The target is a RelE/ParE family toxin from a type II toxin-antitoxin system of an Erysipelotrichia bacterium, possibly just one domain of the protein.

Target sequence: MNFRVYFSKYAYQQLNQLEEANRVLLLGWLKKNLEGTNAPRLLGHPLKNILFGHYKFVVGRFRLLILIEDKKLVVLKINETK

The site takes in a loop from Leu47 to Gly53, strand residues including Leu67, Val74 and Leu76, the acidic pair Glu69 and Asp70, and helix residues Lys9 and Tyr10. The binder is an antibody Fv, numbered sequentially along each chain. Its residues are marked heavy or light, and unmarked ones belong to the target.

Starting design: VH: QVQLQQSGADLVRPGASVKLSCTASGFDIEQHFMHWVKQRPEQGLEWIGRIYPGVGLIKYAPKFQDKATLTADTSSNTAYLQLSSLTSEDTAVYYCGRQEATISWGQGTTLTVSS VL: DIVMTQSQKLMSTSVGDRVSITCKASQIVGSYLAWYQQKPGQSPKPLIYLASNRQTGVPDRFTGSGSGTDFTLTINNVQSDDLADYFCLQMSTSIYTFGAGTKLELK

Predicted complex (target, then binder):
């Protein structure tokens, strides 16, 4: 069974507030690297200081907080490094 | 301020169902795991389960799988615990909690199941 | 399920003493452990998160230590206000479990 990418309501709102080029970049990266994967944790960095199952994914200057559980990759938050 | 306001004390008969509420202010529950725990006198805390509202991630402790149902209404910022087929063993104080690094609890709801 | 064992159910102490409350996990939980304080008629209050970090507002006489399976809450210079029940909680999987608690009382 392959993992599927989902967005929380908060992260979806953040995504829609990005400039179009950045939104396309993030969605393209997610589709290429995470959607349908059998190895969802390979590209992630576990966040041992927060909660089990939470991972940081780095996409250019963006940091994605992703919860990995039950064959789901749930994007919880999108942060941008300035 | 962050607050969790739980529904008031309830007295119910065996065999009935009850739905306990936990209304959040100062934050959106859809951005947090919301937890429920049970505490009976002379016994410790028992973790019932957790819900991430709006995403459909729900987990129950095995003991509560057939007893408890966790739901949430993000439009009213309220988490719910439904308990079915009540018995005297369900008499307890129930806490809801918001997950950060730890869980911060509401004031509790006392449920009494009595004939 | 991960069983959390607090072998000391009741501990008697005096004001000014140092007390150590232990918690042991049945399998490795890493640092995903919290400590709670509960007084009669009150909801549990978080004290320690991630095994060793004090929650905001918790006095520095409370310290958490340990990792993996063996954890300790140490209370230095016990005050009368510290008389309470103390619980550990593991959060290392999607199923959380509490220790049974340790009651701290005055001699």
């Amino acid at each position: 069974m392959n993992f599927r990418v989902y967005f929380s309501k908060y992260a979806y709102q953040q995504l829609n507030q990005l400039e179009e080029a950045n939104r396309v970049l993030l969605l393209g990266w997610l589709k290429k690297n995470l959607e349908g994967t059998n190895a969802p944790r390979l590209l992630g960095h576990p966040l041992k200081n927060i909660l089990f199952g939470h991972y940081k994914f780095v996409v250019g200057r963006f940091r994605l907080l992703i919860l990995i559980e039950d064959k789901k990759l749930v994007v919880l938050k999108i942060n941008e490094t300035k | 301020q962050v607050q969790l306001q739980q529904s008031g004390a309830d007295l119910v008969r065996p065999g009935a169902s009850v739905k306990l509420s936990c209304t959040a202010s100062g934050f959106d529950i859809e951005q947090h795991f919301m937890h429920w725990v049970k505490q009976r006198p002379e016994q410790g805390l028992e973790w019932i389960g957790r819900i991430y509202p709006g995403v459909g991630l729900i987990k129950y402790a095995p003991k509560f799988q057939d007893k408890a149902t966790l739901t949430a209404d993000t439009s009213s910022n309220t988490a719910y615990l439904q308990l079915s087929s009540l018995t005297s063993e369900d008499t307890a104080v129930y806490y809801c909690g918001r997950q950060e690094a730890t869980i911060s609890w509401g004031q509790g709801t006392t449920l009494t199941v009595s004939s | 399920d991960i069983v959390m064992t607090q072998s000391q159910k009741l501990m008697s102490t005096s004001v000014g003493d140092r007390v150590s409350i232990t918690c042991k996990a049945s399998q490795i939980v890493g640092s995903y452990l919290a400590w709670y304080q509960q007084k009669p008629g009150q909801s549990p209050k978080p004290l320690i998160y991630l095994a060793s970090n004090r929650q905001t507002g918790v006095p520095d006489r409370f310290t958490g230590s340990g990792s993996g399976t063996d954890f300790t809450l140490t209370i230095n210079n016990v005050q009368s206000d510290d008389l309470a029940d103390y619980f550990c909680l593991q959060m290392s999987t999607s199923i959380y479990t509490f220790g049974a608690g340790t009651k701290l009382e005055l001699k």

At the outset, heavy Arg50 and heavy Lys59 form salt bridges with Glu69 and Asp70, other heavy residues cover the strands, and light Tyr32 lies against Leu51 and Phe52. Each round mutates the working design, the best so far. All structures and outcomes here come from structure prediction, not from measurement.

## Round 1: Heavy 56 and light 91

Changing heavy Gly56 to Asp and light Met91 to Asp appears to impair predicted binding. The glycine, in CDR-H2, has no steady contact, and the methionine, in CDR-L3, only grazes Phe52. The variant cannot be placed reliably, so its contacts are unknown. A charge near a greasy loop may be costly, as may losing glycine's flexibility.

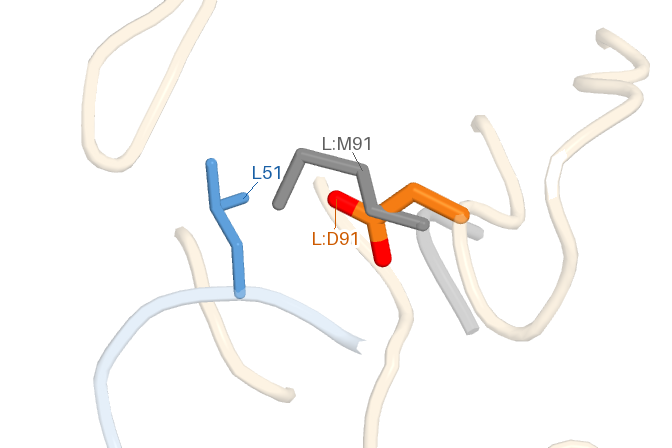
Light Met91 to Asp beside Leu51, with the old side chain gray, the new one orange and the target blue. The close-ups each come from a single predicted structure, whose polar contacts are dashed; a bond that most other predictions lack is treated as absent in the text.

## Round 2: Heavy 56, light 93 and 94

I read heavy Gly56 to Arg, light Thr93 to Tyr and light Ser94 to His as a predicted loss for binding. The original light residues just brush Phe52 and Glu69, respectively. All three replacements add bulk, but with no trustworthy pose, I cannot say which fits badly.

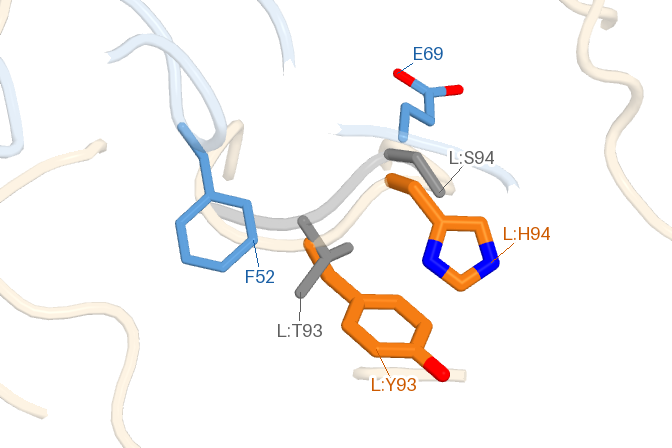
Light Thr93 to Tyr and light Ser94 to His, with Phe52 and Glu69.

## Round 3: Heavy 50 and 52, light 50

Heavy Arg50 to Met, heavy Tyr52 to Asp and light Leu50 to Val together weaken modelled binding sharply. The old residues meet Glu69, Leu76 and Asn49, in that order, and the variant's placement is uncertain. Methionine cannot keep the salt bridge, aspartate is a poor partner for leucine, and valine has less reach, so any could contribute.

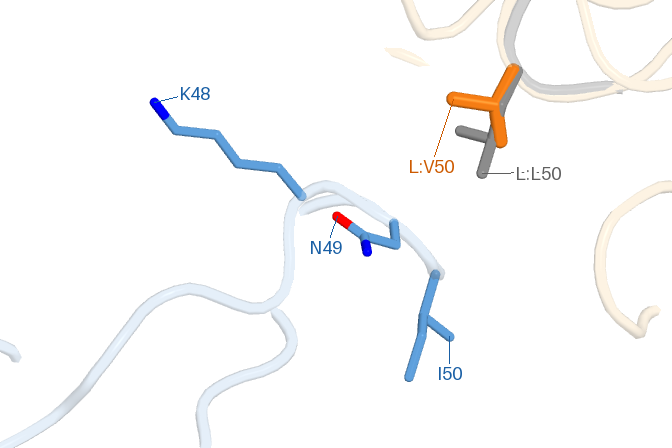
Light Leu50 to Val, laid onto the earlier design's pose, with Lys48, Asn49 and Ile50.

## Round 4: Heavy 31 and 100

For heavy Gln31 to Pro with heavy Glu100 to Gln, the predicted binding outlook is negative. The CDR-H1 glutamine rests on Tyr10, while the CDR-H3 glutamate has no regular partner. No dependable pose emerges. Proline might give up the Tyr10 contact or bend its loop, though the two mutations cannot be separated. We still have the starting design.

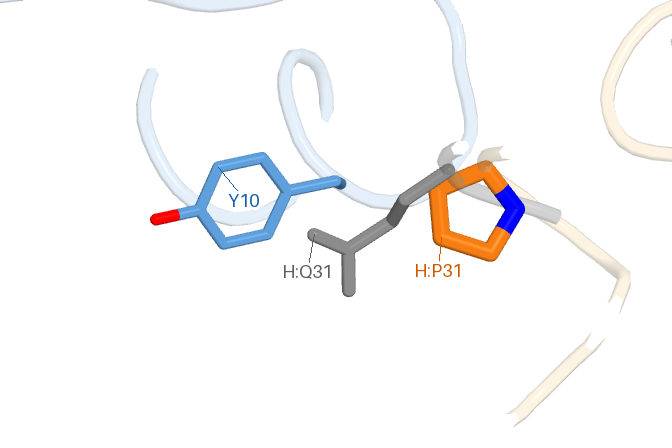
Heavy Gln31 to Pro, next to Tyr10.

## Round 5: Light 92 and 94

In our computational screen, light Ser92 to Gly with light Ser94 to Tyr is predicted to strengthen binding greatly. Light 92 skims Phe52 both before and after. At light 94, a glancing touch on Glu69 gives way to a tyrosine that lies against Phe52, Gly53 and Glu69 and hydrogen-bonds to the Ile68 backbone.

Elsewhere, heavy Val55 leaves Ser8 and gains a backbone hydrogen bond to Lys72, heavy Leu57 meets Glu69, and light Tyr32 bonds to the Leu47 backbone. A ring with a polar tip seems well suited to spanning loop and strand, although the glycine may help position it. This becomes the working design.

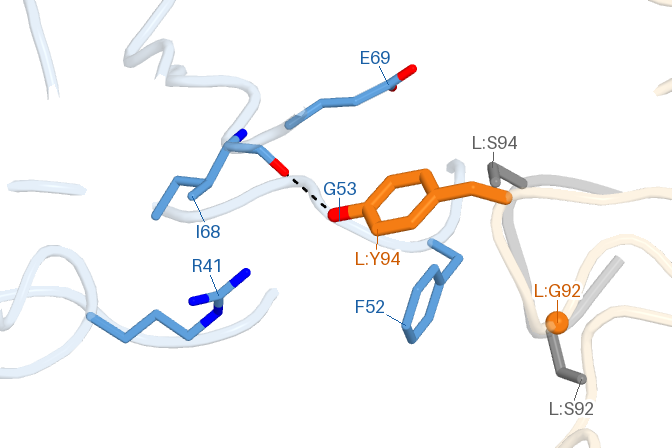
Light Ser94 to Tyr and light Ser92 to Gly, with Arg41, Phe52, Gly53, Ile68 and Glu69.

## Round 6: Heavy 101 and light 91

Heavy Ala101 to Arg with light Met91 to Gln appears to improve predicted binding. The arginine, in CDR-H3, loses alanine's faint contact with Leu51. The glutamine brushes Leu51 as well as the Phe52 that methionine grazed. These small shifts do not explain the gain, but both mutations carry forward.

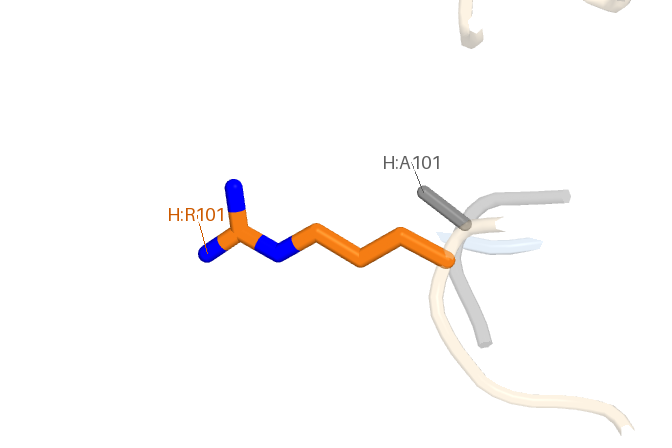
Heavy Ala101 to Arg, with no target residue close enough to draw.

## Round 7: Heavy 52, light 93 and 94

As I see it, heavy Tyr52 to Val, light Thr93 to Pro and light Tyr94 to Gly add up to a large predicted loss. Gone are the ring on Leu76 and the ring spanning Phe52 to Glu69, and the model no longer settles on a pose. Removing them is a plausible cause, though proline could also distort CDR-L3.

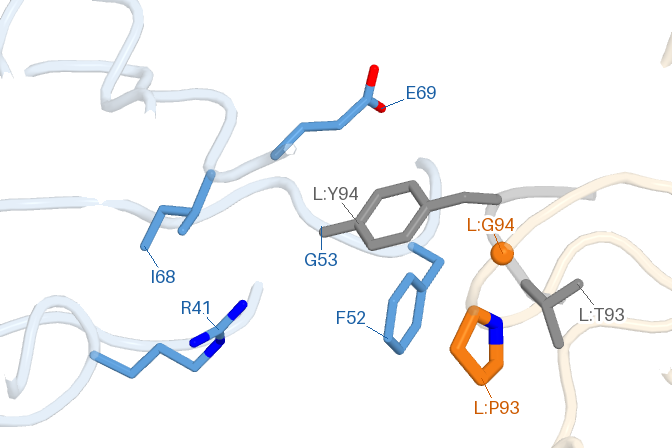
Light Tyr94 to Gly and light Thr93 to Pro, with Arg41, Phe52, Gly53, Ile68 and Glu69.

## Round 8: Heavy 55 and light 49

Heavy Val55 to Ala with light Tyr49 to Phe leaves modelled binding about as it is. Light 49, a framework position, has no steady contact either way. Heavy 55 trades Val74 and the Lys72 hydrogen bond for Ser8, and heavy Leu57 shifts from Glu69 to Val74. Lys9 loses heavy Asp28 and heavy Gln31 but gains heavy Glu30 and a backbone bond with heavy Gly54. The exchanges seem to cancel, and neither mutation is kept.

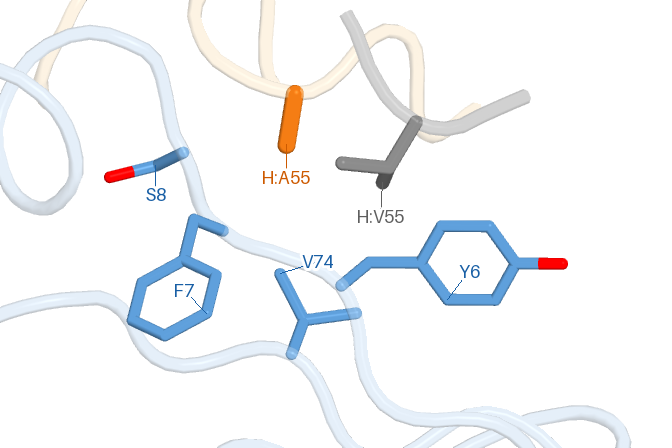
Heavy Val55 to Ala, with Tyr6, Phe7, Ser8 and Val74.

## Round 9: Heavy 99 and light 49

With heavy Gln99 to Asn and light Tyr49 to Phe, the predicted outlook is strongly negative. The shorter amide still reaches Leu51, but Lys9 loses its salt bridge with heavy Asp28 and its contact with heavy Gln31. Light Phe49, again clear of the target, was tolerated in round 8, so I suspect the asparagine. The contacts alone do not account for so large a drop.

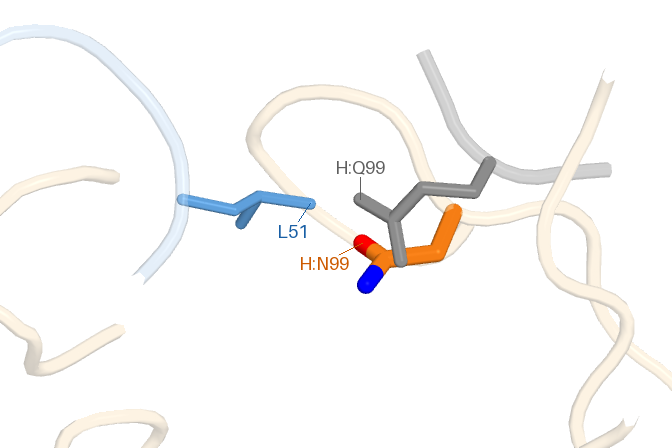
Heavy Gln99 to Asn, beside Leu51.

## Round 10: Heavy 32 and 55, light 96

The computation predicts stronger binding for heavy His32 to Ser, heavy Val55 to Ala and light Tyr96 to Ser. Neither serine holds a target contact, though the tyrosine had grazed Leu51. Heavy Ala55 again moves to Ser8, and Lys9 again swaps heavy Asp28 and heavy Gln31 for heavy Glu30. This time heavy Phe33 also settles against Leu51 and His54.

Since the alanine brought no gain in round 8, the smaller serines may be helping, perhaps by making room for that ring. All three join the working design.

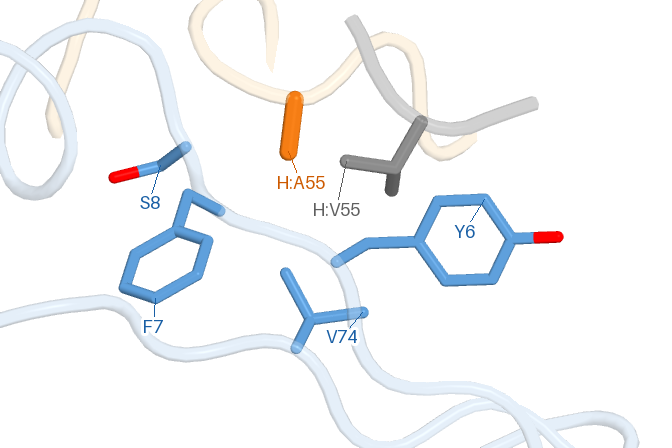
Heavy Val55 to Ala, shown with Tyr6, Phe7, Ser8 and Val74.

## Round 11: Heavy 102 and light 49

Heavy Thr102 to Ser with light Tyr49 to Phe appears to have little effect on predicted binding. Neither position engages the target before or after, which fits the result. Light Gln91 sits more firmly on Leu51, without evident benefit, and the working design stays.

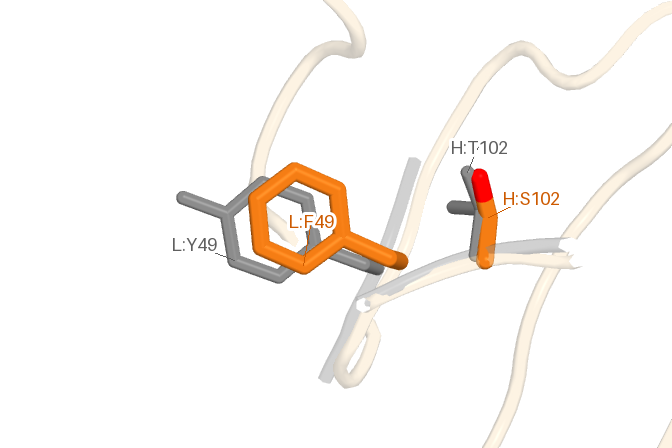
Heavy Thr102 to Ser and light Tyr49 to Phe, with no target residue near enough to draw.

## Round 12: Light 91 and 93

To my eye, light Gln91 to Glu with light Thr93 to Ile is a major predicted loss. Both original residues sit at the edge of Phe52, with the glutamine also near Leu51, and the variant has no reliable pose. As in round 1, an acid beside these hydrophobic residues may be unwelcome. But every variant that replaces light Thr93 has also fared badly, so the cause stays open.

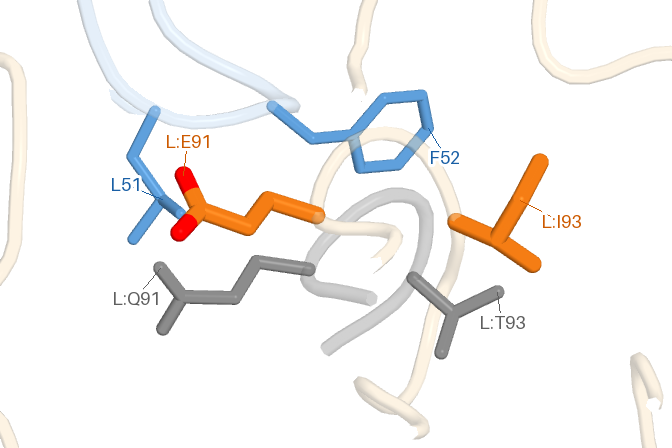
Light Gln91 to Glu and light Thr93 to Ile, with Leu51 and Phe52.

## Round 13: Heavy 30 and 54, light 32

Heavy Glu30 to Asp, heavy Gly54 to Tyr and light Tyr32 to Gln weaken modelled binding. The shorter acid loses the salt bridge with Lys9. Heavy Tyr54 replaces glycine's backbone bond to Lys9 with one to the Phe7 backbone, and leans on Phe7 and Ser8. In CDR-L1, light Gln32 bonds to the backbones of Lys48 and Ile50 instead of covering Leu51 and Phe52. Heavy Gln31 also leaves Tyr10. The new contacts apparently do not repay those lost.

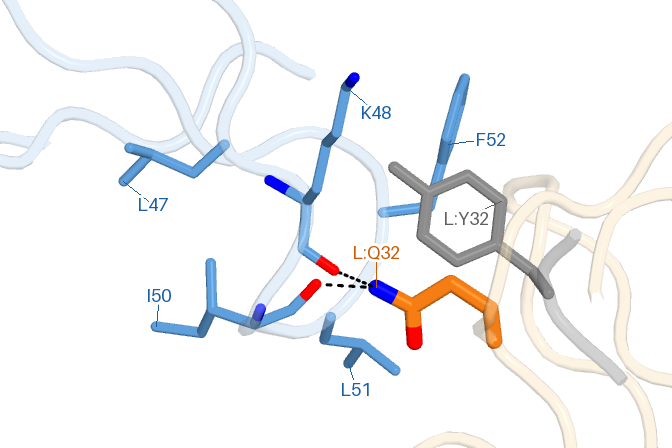
Light Tyr32 to Gln, with Leu47, Lys48, Ile50, Leu51 and Phe52.

## Round 14: Heavy 52 and light 94

The predicted outlook for heavy Tyr52 to Phe with light Tyr94 to Arg is much poorer binding. The phenylalanine keeps the contact with Leu76. The arginine forms a salt bridge with Asp70 but gives up Phe52, Gly53, Glu69 and the Ile68 hydrogen bond. That trade is the likelier cause, since an exposed ion pair often contributes less than a well-seated ring.

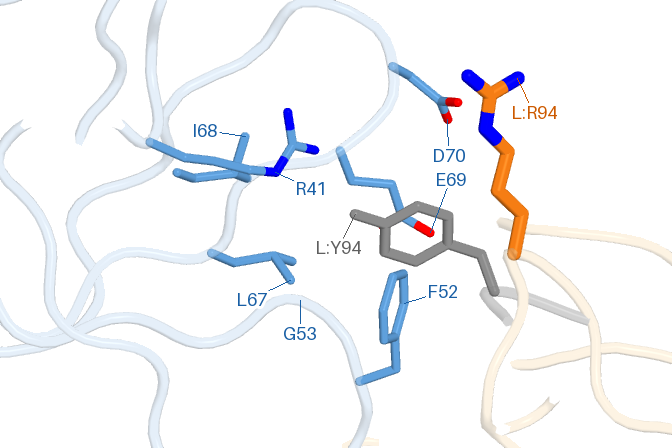
Light Tyr94 to Arg, with Arg41, Phe52, Gly53, Leu67, Ile68, Glu69 and Asp70.

## Round 15: Heavy 57 and 100, light 32

Our screen predicts far weaker binding for heavy Leu57 to Thr, heavy Glu100 to Tyr and light Tyr32 to Ser. The threonine leaves Val74 and only skims Leu67 and Glu69, the serine no longer reaches Leu51 or Phe52, and heavy 100 still finds no partner. Heavy Glu30 also loses its salt bridge with Lys9. Uncovering two hydrophobic patches probably explains much of the loss.

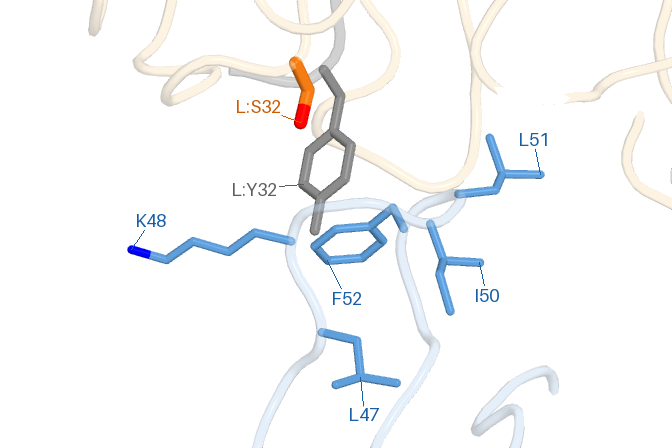
Light Tyr32 to Ser, with Leu47, Lys48, Ile50, Leu51 and Phe52.

## What the target wants

The best design comes from round 10, combining its mutations with those of rounds 5 and 6. It has a confidently modelled interface and is predicted to bind far better than the start.

Final design: VH: QVQLQQSGADLVRPGASVKLSCTASGFDIEQSFMHWVKQRPEQGLEWIGRIYPGAGLIKYAPKFQDKATLTADTSSNTAYLQLSSLTSEDTAVYYCGRQERTISWGQGTTLTVSS VL: DIVMTQSQKLMSTSVGDRVSITCKASQIVGSYLAWYQQKPGQSPKPLIYLASNRQTGVPDRFTGSGSGTDFTLTINNVQSDDLADYFCLQQGTYISTFGAGTKLELK

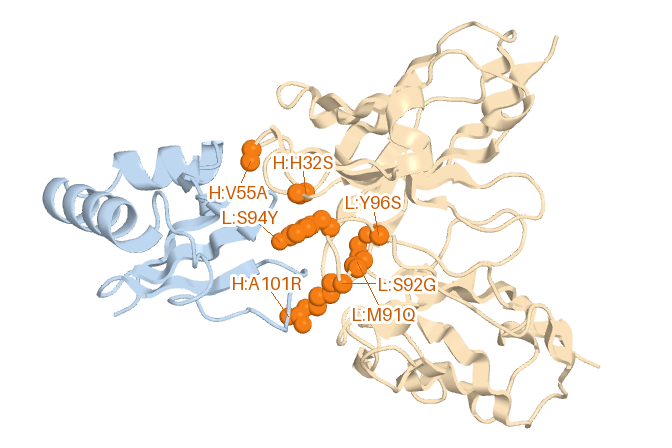
The final complex, with the target pale blue, the binder pale orange and side chains that differ from the start as orange spheres.

The predictions favor aromatic cover for the loop around Leu51 and Phe52. Light Tyr94 spans from Phe52 to the Ile68 backbone, light Tyr32 covers both loop residues, and heavy Phe33 and heavy Gln99 close in on Leu51. On the strands, they favor a ring at heavy 52 against Leu76 and a hydrophobic side chain at heavy 57 against Val74.

Around these, the favored design matches charges: heavy Arg50 with Glu69, heavy Lys59 with Asp70, and heavy Glu30 with Lys9, which also bonds to the backbone of heavy Gly54. Small residues at heavy 32, heavy 55, light 92 and light 96 suit this arrangement.

Since mutations came in groups, the cautions are inferences too. The predictions argue against shortening heavy Gln99, putting an acid at light 91, or replacing heavy Gly56 or light Thr93. Most clearly, they disfavor giving up the tyrosines at light 32 and light 94, even for a new hydrogen bond or salt bridge.